User: How does this starting minibinder sit on its target, a bacterial PIN domain-containing protein?

Target: MKRKVYIETSVISYLTARPSKSILGTAHQQITLAWWETRSQYDLVVSELVLRECGAGDPDAAKKRLTMLNDVPLILITEQALDIANSLIAKGIVPAKAAEDALHIAISTSNRIDYLLTWNCWHIANPEMQRGISAHLDDIGLSLPFICTPEELLGEEDVE

Starting design: SRYFGFPPEEIEALRRLAKVFQRRARANGDPSLDPIIAKMRAILRGFIESDADLDSLIAHILQ

Computed backbone of the complex, before any changes:
Amino acid sequence: MKRKVYIETSVISYLTARPSKSILGTAHQQITLAWWETRSQYDLVVSELVLRECGAGDPDAAKKRLTMLNDVPLILITEQALDIANSLIAKGIVPAKAAEDALHIAISTSNRIDYLLTWNCWHIANPEMQRGISAHLDDIGLSLPFICTPEELLGEEDVE
Amino acid sequence: SRYFGFPPEEIEALRRLAKVFQRRARANGDPSLDPIIAKMRAILRGFIESDADLDSLIAHILQ
């Protein structure tokens, strides 16, 4: 049975963006594309939140992002996910300005996703924040998915 | 310190990319650096005009 990967919006953005003007952006784009080439190993999913975020902004860029997701199954934003996200905000574990990030985590958790794939290092991939979120989830009998970047999911040779 | 005017974090990002290419090549049964060098040249072409500087940067990244 293949592992389930929830693709957070930043990953789709790197897959479809115009070539970056910076070396750092270019490296991220190329690493993301390399991971995308391995996608047959996984069951990929997104949520309505990812579709909404991909549909925002410049219409031509949004069309490219949404087209990338045409064949990707949609998972539910459950009532449990909404409750989890609201609790994380209310308890100050996730700042209110990051409410959509809290919702990505809650959706992936409530749907028992194996990997939450993201480049969002400030909130979603932030280890200190993950510690607080994991402690909260443990108290209610849930487990945080493994949150990782495309580089981390590609293998053991981390560039750190 | 900078290399060809690039800060250390950009050089490190390029090293991470090269390691990703090397890992994928080894997984596919081809450990040769030649395809990786070609990919890195194509990516970096727009940032460096001199072929000698480009080759030097790629050698630096792959060491």

Advisor: The binder's Phe6, in a loop, and Glu10 and Leu14, in helix 1, gather around target Ile23. Further along helix 1, Arg16 forms a salt bridge with target Glu151, Leu17 meets target Gln30 and Ile31, Val20 lies against target Ile31 and Leu154, and Arg24 reaches target Thr38. From helix 2, Ile43 touches target Gln30, while Phe47 covers target Lys21, Ser22 and Ile23. These structures and all effects on binding are computed predictions, presumably reasonable but not measured.

User: What does A13T do in helix 1, where alanine just grazes target Leu24 and Ala27?

Advisor: This design is expected to be a much stronger binder and becomes the current lead. Thr13 rests against target Ile23 and Leu24, and binder Phe21 picks up target Gln30, although Val20 loses target Leu154. The larger, branched threonine probably fills space that alanine leaves empty.

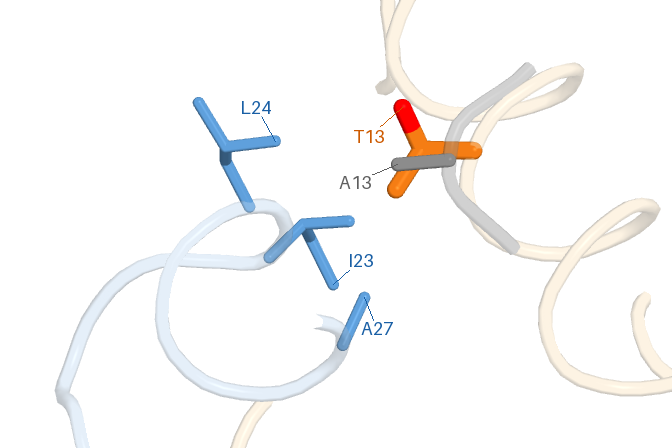
A13T beside target Ile23, Leu24 and Ala27, with the old side chain gray, the new one orange and target residues blue. Throughout, dashed lines are the polar contacts of just the one model drawn; the text counts only contacts that most of the models share.

User: What about R16K+L44Y? Arg16 pairs with target Glu151, and Leu44 in helix 2 brushes target Ile23.

Advisor: A much weaker binder than the current lead is expected, with no reliable placement on the target. The shorter lysine may pair less well, or tyrosine may crowd the interface, but the two effects cannot be separated.

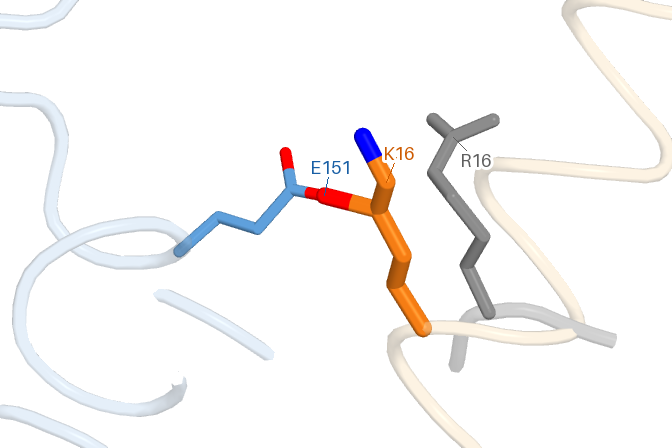
R16K beside target Glu151.

User: And E10W+R23N? Glu10 lies against target Ile23, while the binder's Arg23, in helix 1, forms a salt bridge with target Asp158.

Advisor: That design is expected to be a weaker binder. Trp10 still touches target Ile23, but Asn23 has no lasting contact. Losing the charge pair could be the cost, though tryptophan may contribute too.

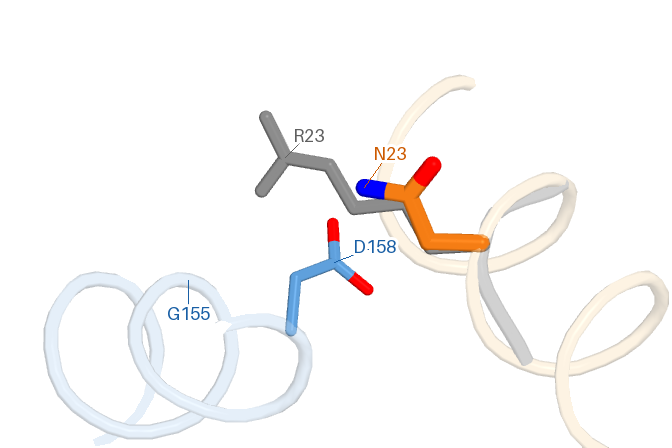
R23N near target Gly155 and Asp158.

User: How does R16I fare, replacing the partner of target Glu151?

Advisor: The prediction is a weaker binder. Ile16 still leans on target Glu151 but cannot form a salt bridge, suggesting that contact alone does not replace arginine's charged group.

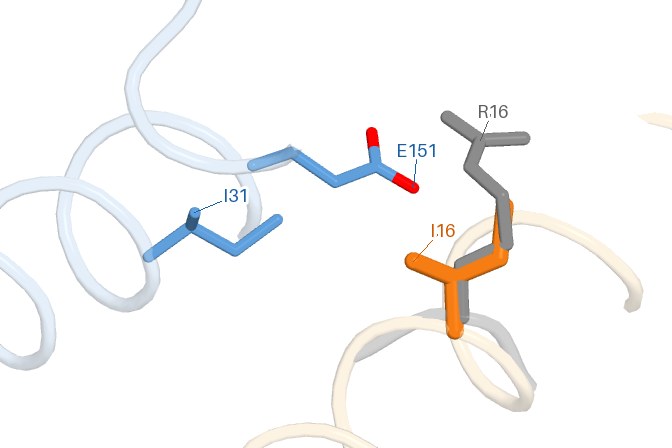
R16I with target Ile31 and Glu151.

User: What if E10K reverses the charge of the side chain resting on target Ile23?

Advisor: It is expected to give a weaker binder. Lys10 only skims target Ile23, although binder Ile43 gains target Thr26. Isoleucine has no charge to pair with, so any preference for glutamate may be indirect.

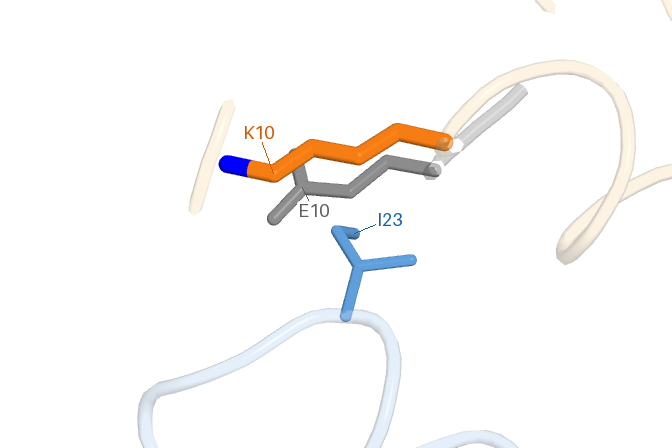
E10K beside target Ile23.

User: In helix 2, I43V shortens a side chain that meets target Gln30. What follows?

Advisor: This is expected to be a stronger binder, so the current lead now carries A13T+I43V. Val43 keeps the contact with target Gln30. Being a carbon smaller but still hydrophobic, it perhaps lets the helix settle more comfortably.

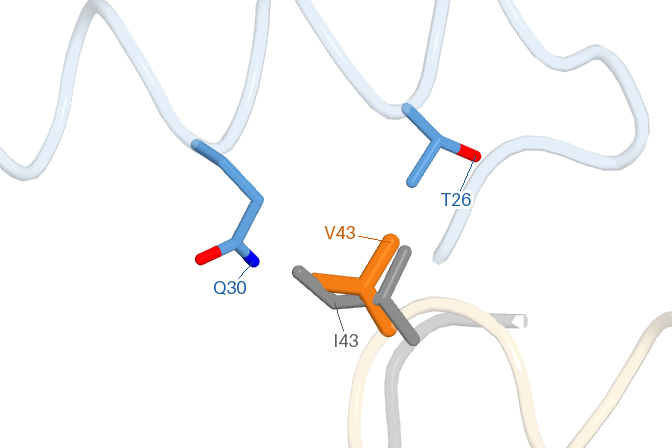
I43V with target Thr26 and Gln30.

User: How about L14F+R24E? Leu14 touches target Ile23, and Arg24 now lies on target Ala34 and pairs with target Glu37.

Advisor: The expectation is a much weaker binder, and its position on the target is uncertain. Glu24 would plausibly repel target Glu37, and Phe14 may be too bulky, but neither substitution is isolated here.

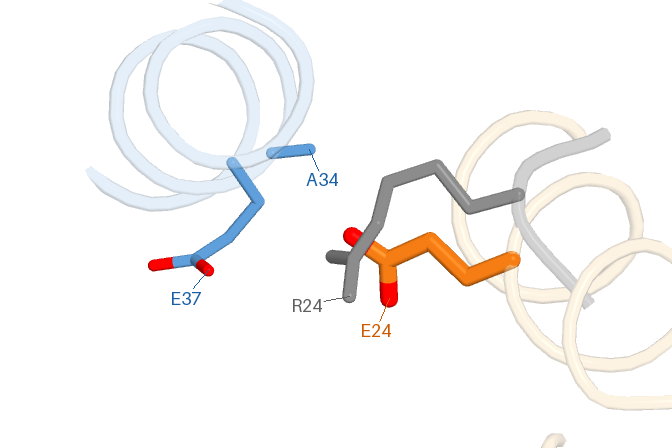
R24E near target Ala34 and Glu37.

User: What does R24I alone do at that same spot, against target Ala34 and Glu37?

Advisor: It is expected to make a weaker binder. Ile24 holds on to target Ala34 but gives up the salt bridge. Arginine seems to do two jobs, packing with its carbon chain and pairing with its charged tip, and isoleucine can do only the first.

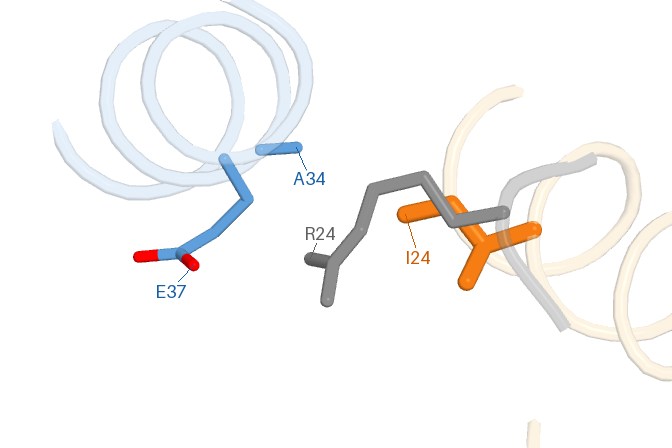
R24I beside target Ala34 and Glu37.

User: What of L17D+R26S, both in helix 1? Leu17 sits against target Gln30, and Arg26 hardly reaches target Glu160.

Advisor: This design is expected to be a far weaker binder, and no dependable bound structure emerges. Burying aspartate in the middle of the interface would strip water from its charge, a likely penalty, though R26S may share the responsibility.

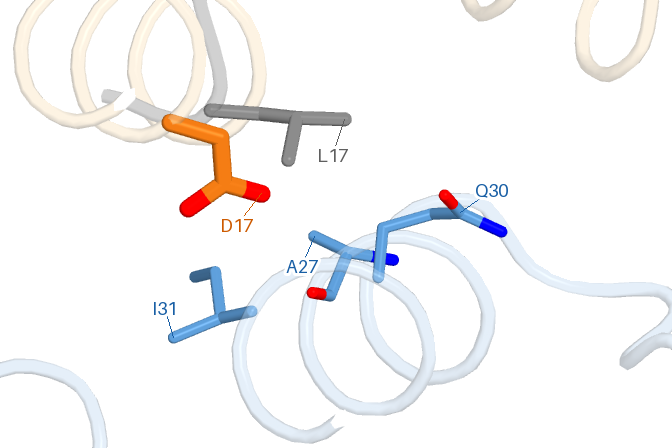
L17D overlaid on the earlier design's pose, with target Ala27, Gln30 and Ile31.

User: And V43E, where valine contacts target Gln30?

Advisor: A much weaker binder is predicted, without a trustworthy docking position. Glutamate is longer than valine and charged, which probably suits this close-fitting spot poorly, even though the target's glutamine is polar.

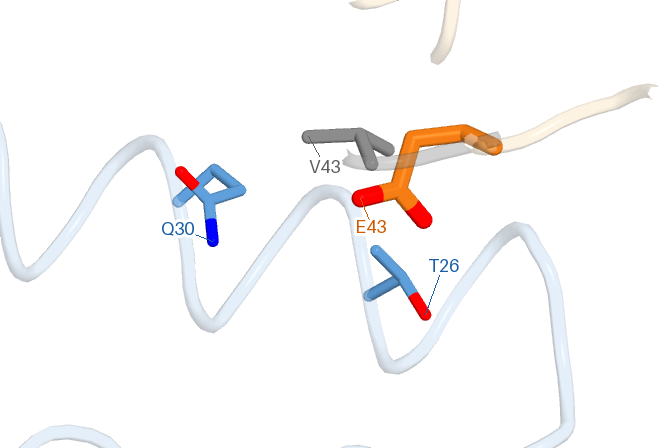
V43E near target Thr26 and Gln30.

User: What happens with R23I+L54I? In the current lead, binder Arg23 rests on target Gly155, while Leu54 in helix 3 has no persistent target contact.

Advisor: The pair is expected to give a stronger binder, and both substitutions join the current lead. The binder's new Ile23 only brushes target Leu154, Gly155 and Asp158, and Ile54 stays off the interface. Binder Arg16 adds packing against target Glu151, and Leu17 trades target Gln30 for Ala27. A subtle change in seating may help, but these contacts do not show which substitution matters.

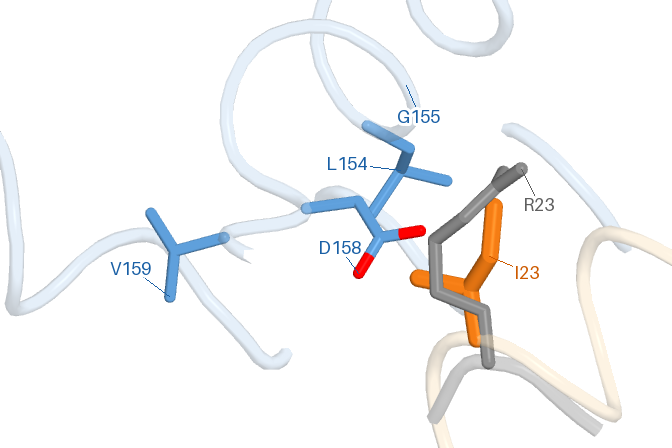
R23I with target Leu154, Gly155, Asp158 and Val159.

User: How does R24L+V43K compare? Arg24 touches target Ala34 and Thr38 and pairs with Glu37, and Val43 meets target Thr26 and Gln30.

Advisor: It is expected to be a much weaker binder and cannot be placed with confidence. Leucine cannot make the salt bridge, and lysine brings a long, charged side chain to a compact site, so both may hurt.

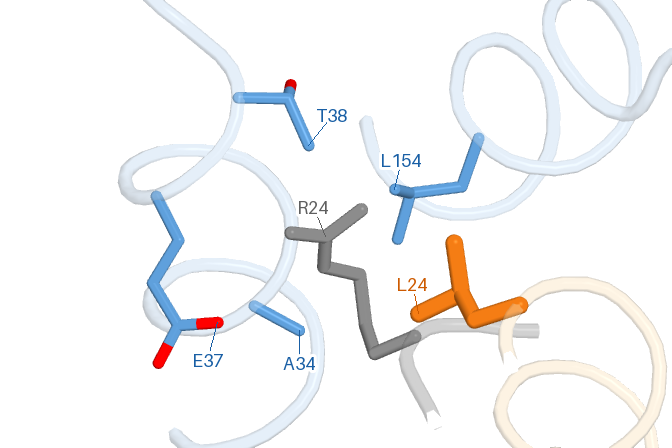
R24L overlaid on the earlier design's pose, with target Ala34, Glu37, Thr38 and Leu154.

User: And E10M+R26K? Glu10 contacts target Ile23, and Arg26 lightly touches target Asp158.

Advisor: Here a far weaker binder is expected. Met10 still meets target Ile23, but binder Thr13 loses its hold on that residue, and Lys26 has no stable partner. Disturbed packing at Thr13 might contribute, though these small changes do not fully explain so large a drop.

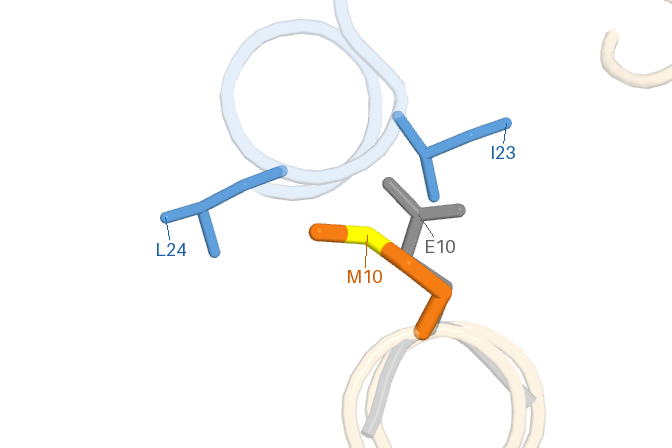
E10M beside target Ile23 and Leu24.

User: What does L17F do, where leucine now faces target Ala27?

Advisor: The design is expected to be a much weaker binder, with no well-defined bound arrangement. Phenylalanine is also hydrophobic, so the likely trouble is shape: its rigid ring may not fit where leucine does.

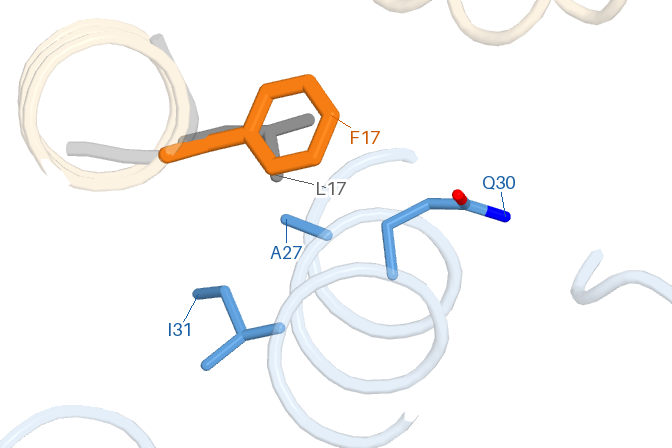
L17F with target Ala27, Gln30 and Ile31.

User: What about F21T+F47T? Phe21 in helix 1 touches target Gln30, and Phe47 spans target Lys21, Ser22, Ile23 and Thr26.

Advisor: Together they are predicted to make a much weaker binder, whose placement is unresolved. Threonine probably cannot cover the surface that these broad rings do, though the share of each is unknown.

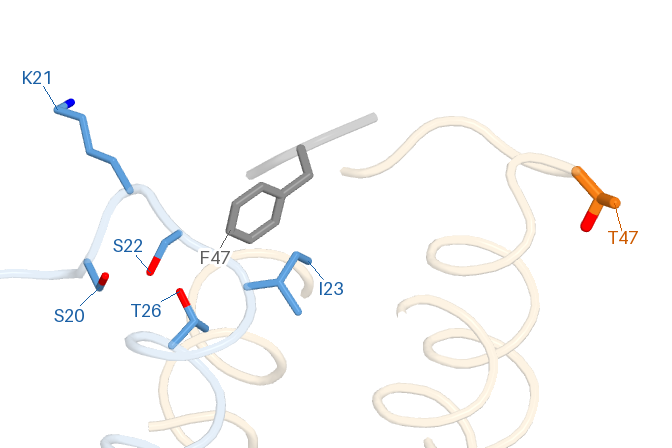
F47T overlaid on the earlier design's pose, with target Ser20, Lys21, Ser22, Ile23 and Thr26.

User: How does E10K behave in the current lead, where Glu10 still adjoins target Ile23?

Advisor: This time it is expected to yield a much weaker binder. Lys10 keeps the local contact, but binder Arg24 leaves target Ala34 and Glu37 and pairs with target Glu157 instead. The charge reversal may shift how the helix sits, with effects several turns away.

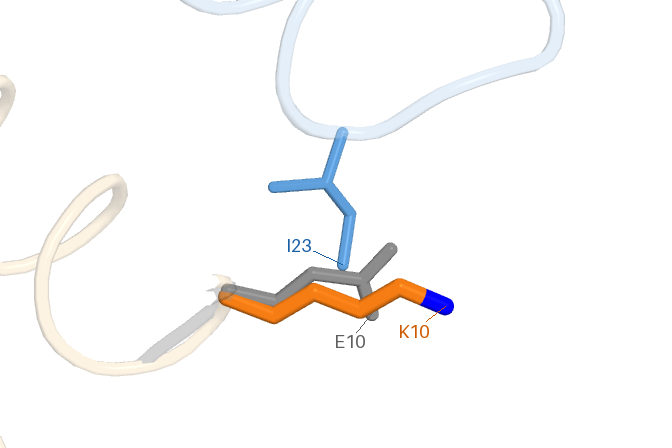
E10K next to target Ile23.

User: And R24D, replacing the arginine that lies across target Ala34 and Thr38 and pairs with Glu37?

Advisor: A far weaker binder is the expected result. Asp24 makes no consistent target contact. It is probably too short to pack there, and its charge would be repelled by target Glu37.

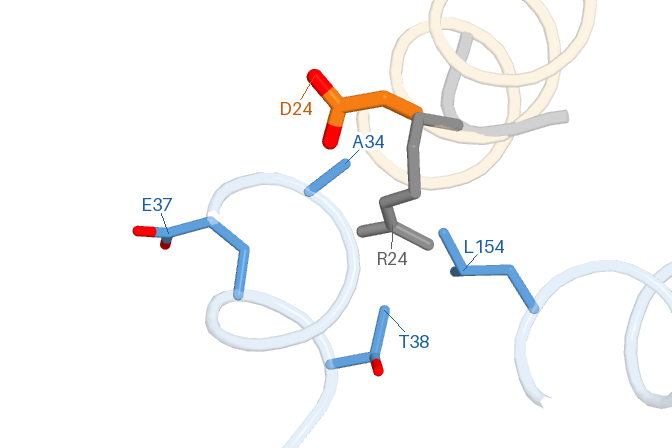
R24D with target Ala34, Glu37, Thr38 and Leu154.

User: What comes of L17Y, at the leucine against target Ala27?

Advisor: It is expected to be a much weaker binder, lacking a reliable fit. As with phenylalanine, the ring probably needs more room than this site offers, and tyrosine adds a hydroxyl that is costly to bury.

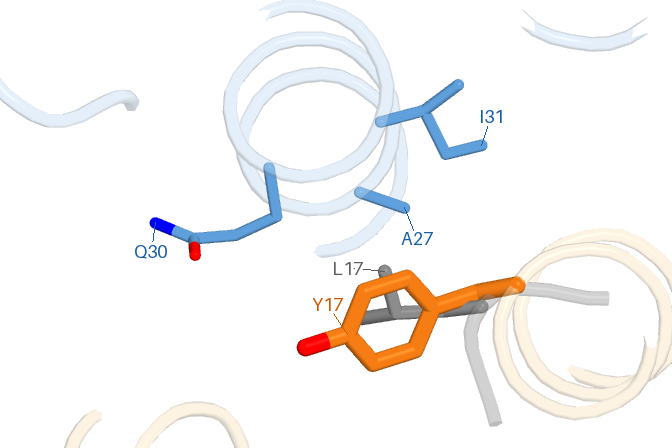
L17Y near target Ala27, Gln30 and Ile31.

User: Which design ranks highest overall?

Advisor: The one carrying A13T+R23I+I43V+L54I, which has a confidently predicted interface and is expected to be a much stronger binder than the start.

Its sequence: SRYFGFPPEEIETLRRLAKVFQIRARANGDPSLDPIIAKMRAVLRGFIESDADIDSLIAHILQ

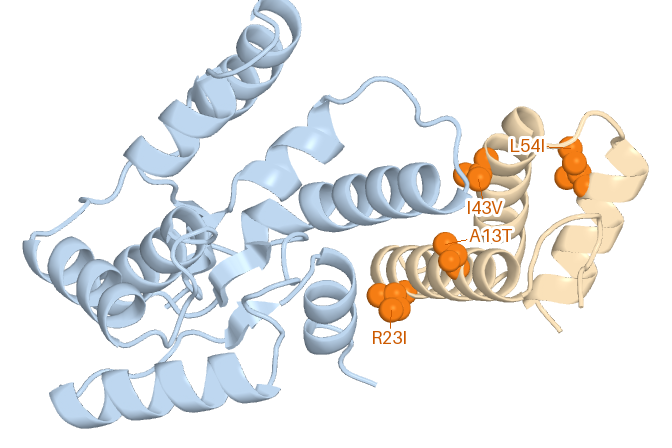
The whole final complex, with the target pale blue, the binder pale orange and side chains that differ from the start as orange spheres.

User: What does this target want from a binder?

Advisor: The predictions favor surrounding target Ile23 with binder Phe6, Glu10, Thr13, Leu14 and Phe47. Threonine at position 13 does much better than alanine, and position 10 is best left as glutamate, although its contacts do not say why.

Along target Thr26, Ala27, Gln30 and Ile31, they favor hydrophobic side chains of fitting size: binder Leu17, Val20, Phe21 and Val43, with Val20 supported by its contacts alone. Binder Arg16 and Arg24 supply salt bridges to target Glu151 and Glu37 respectively. Isoleucines at binder positions 23 and 54 are favored as a pair, despite little direct contact.

On the binder, the predictions argue against aromatic rings at 17, lysine at 10, glutamate at 43 and giving up either salt bridge, especially for an acidic residue at 24. Aspartate at 17, lysine at 43 and shrinking Phe21 and Phe47 also look unfavorable, though that evidence comes only from combined substitutions.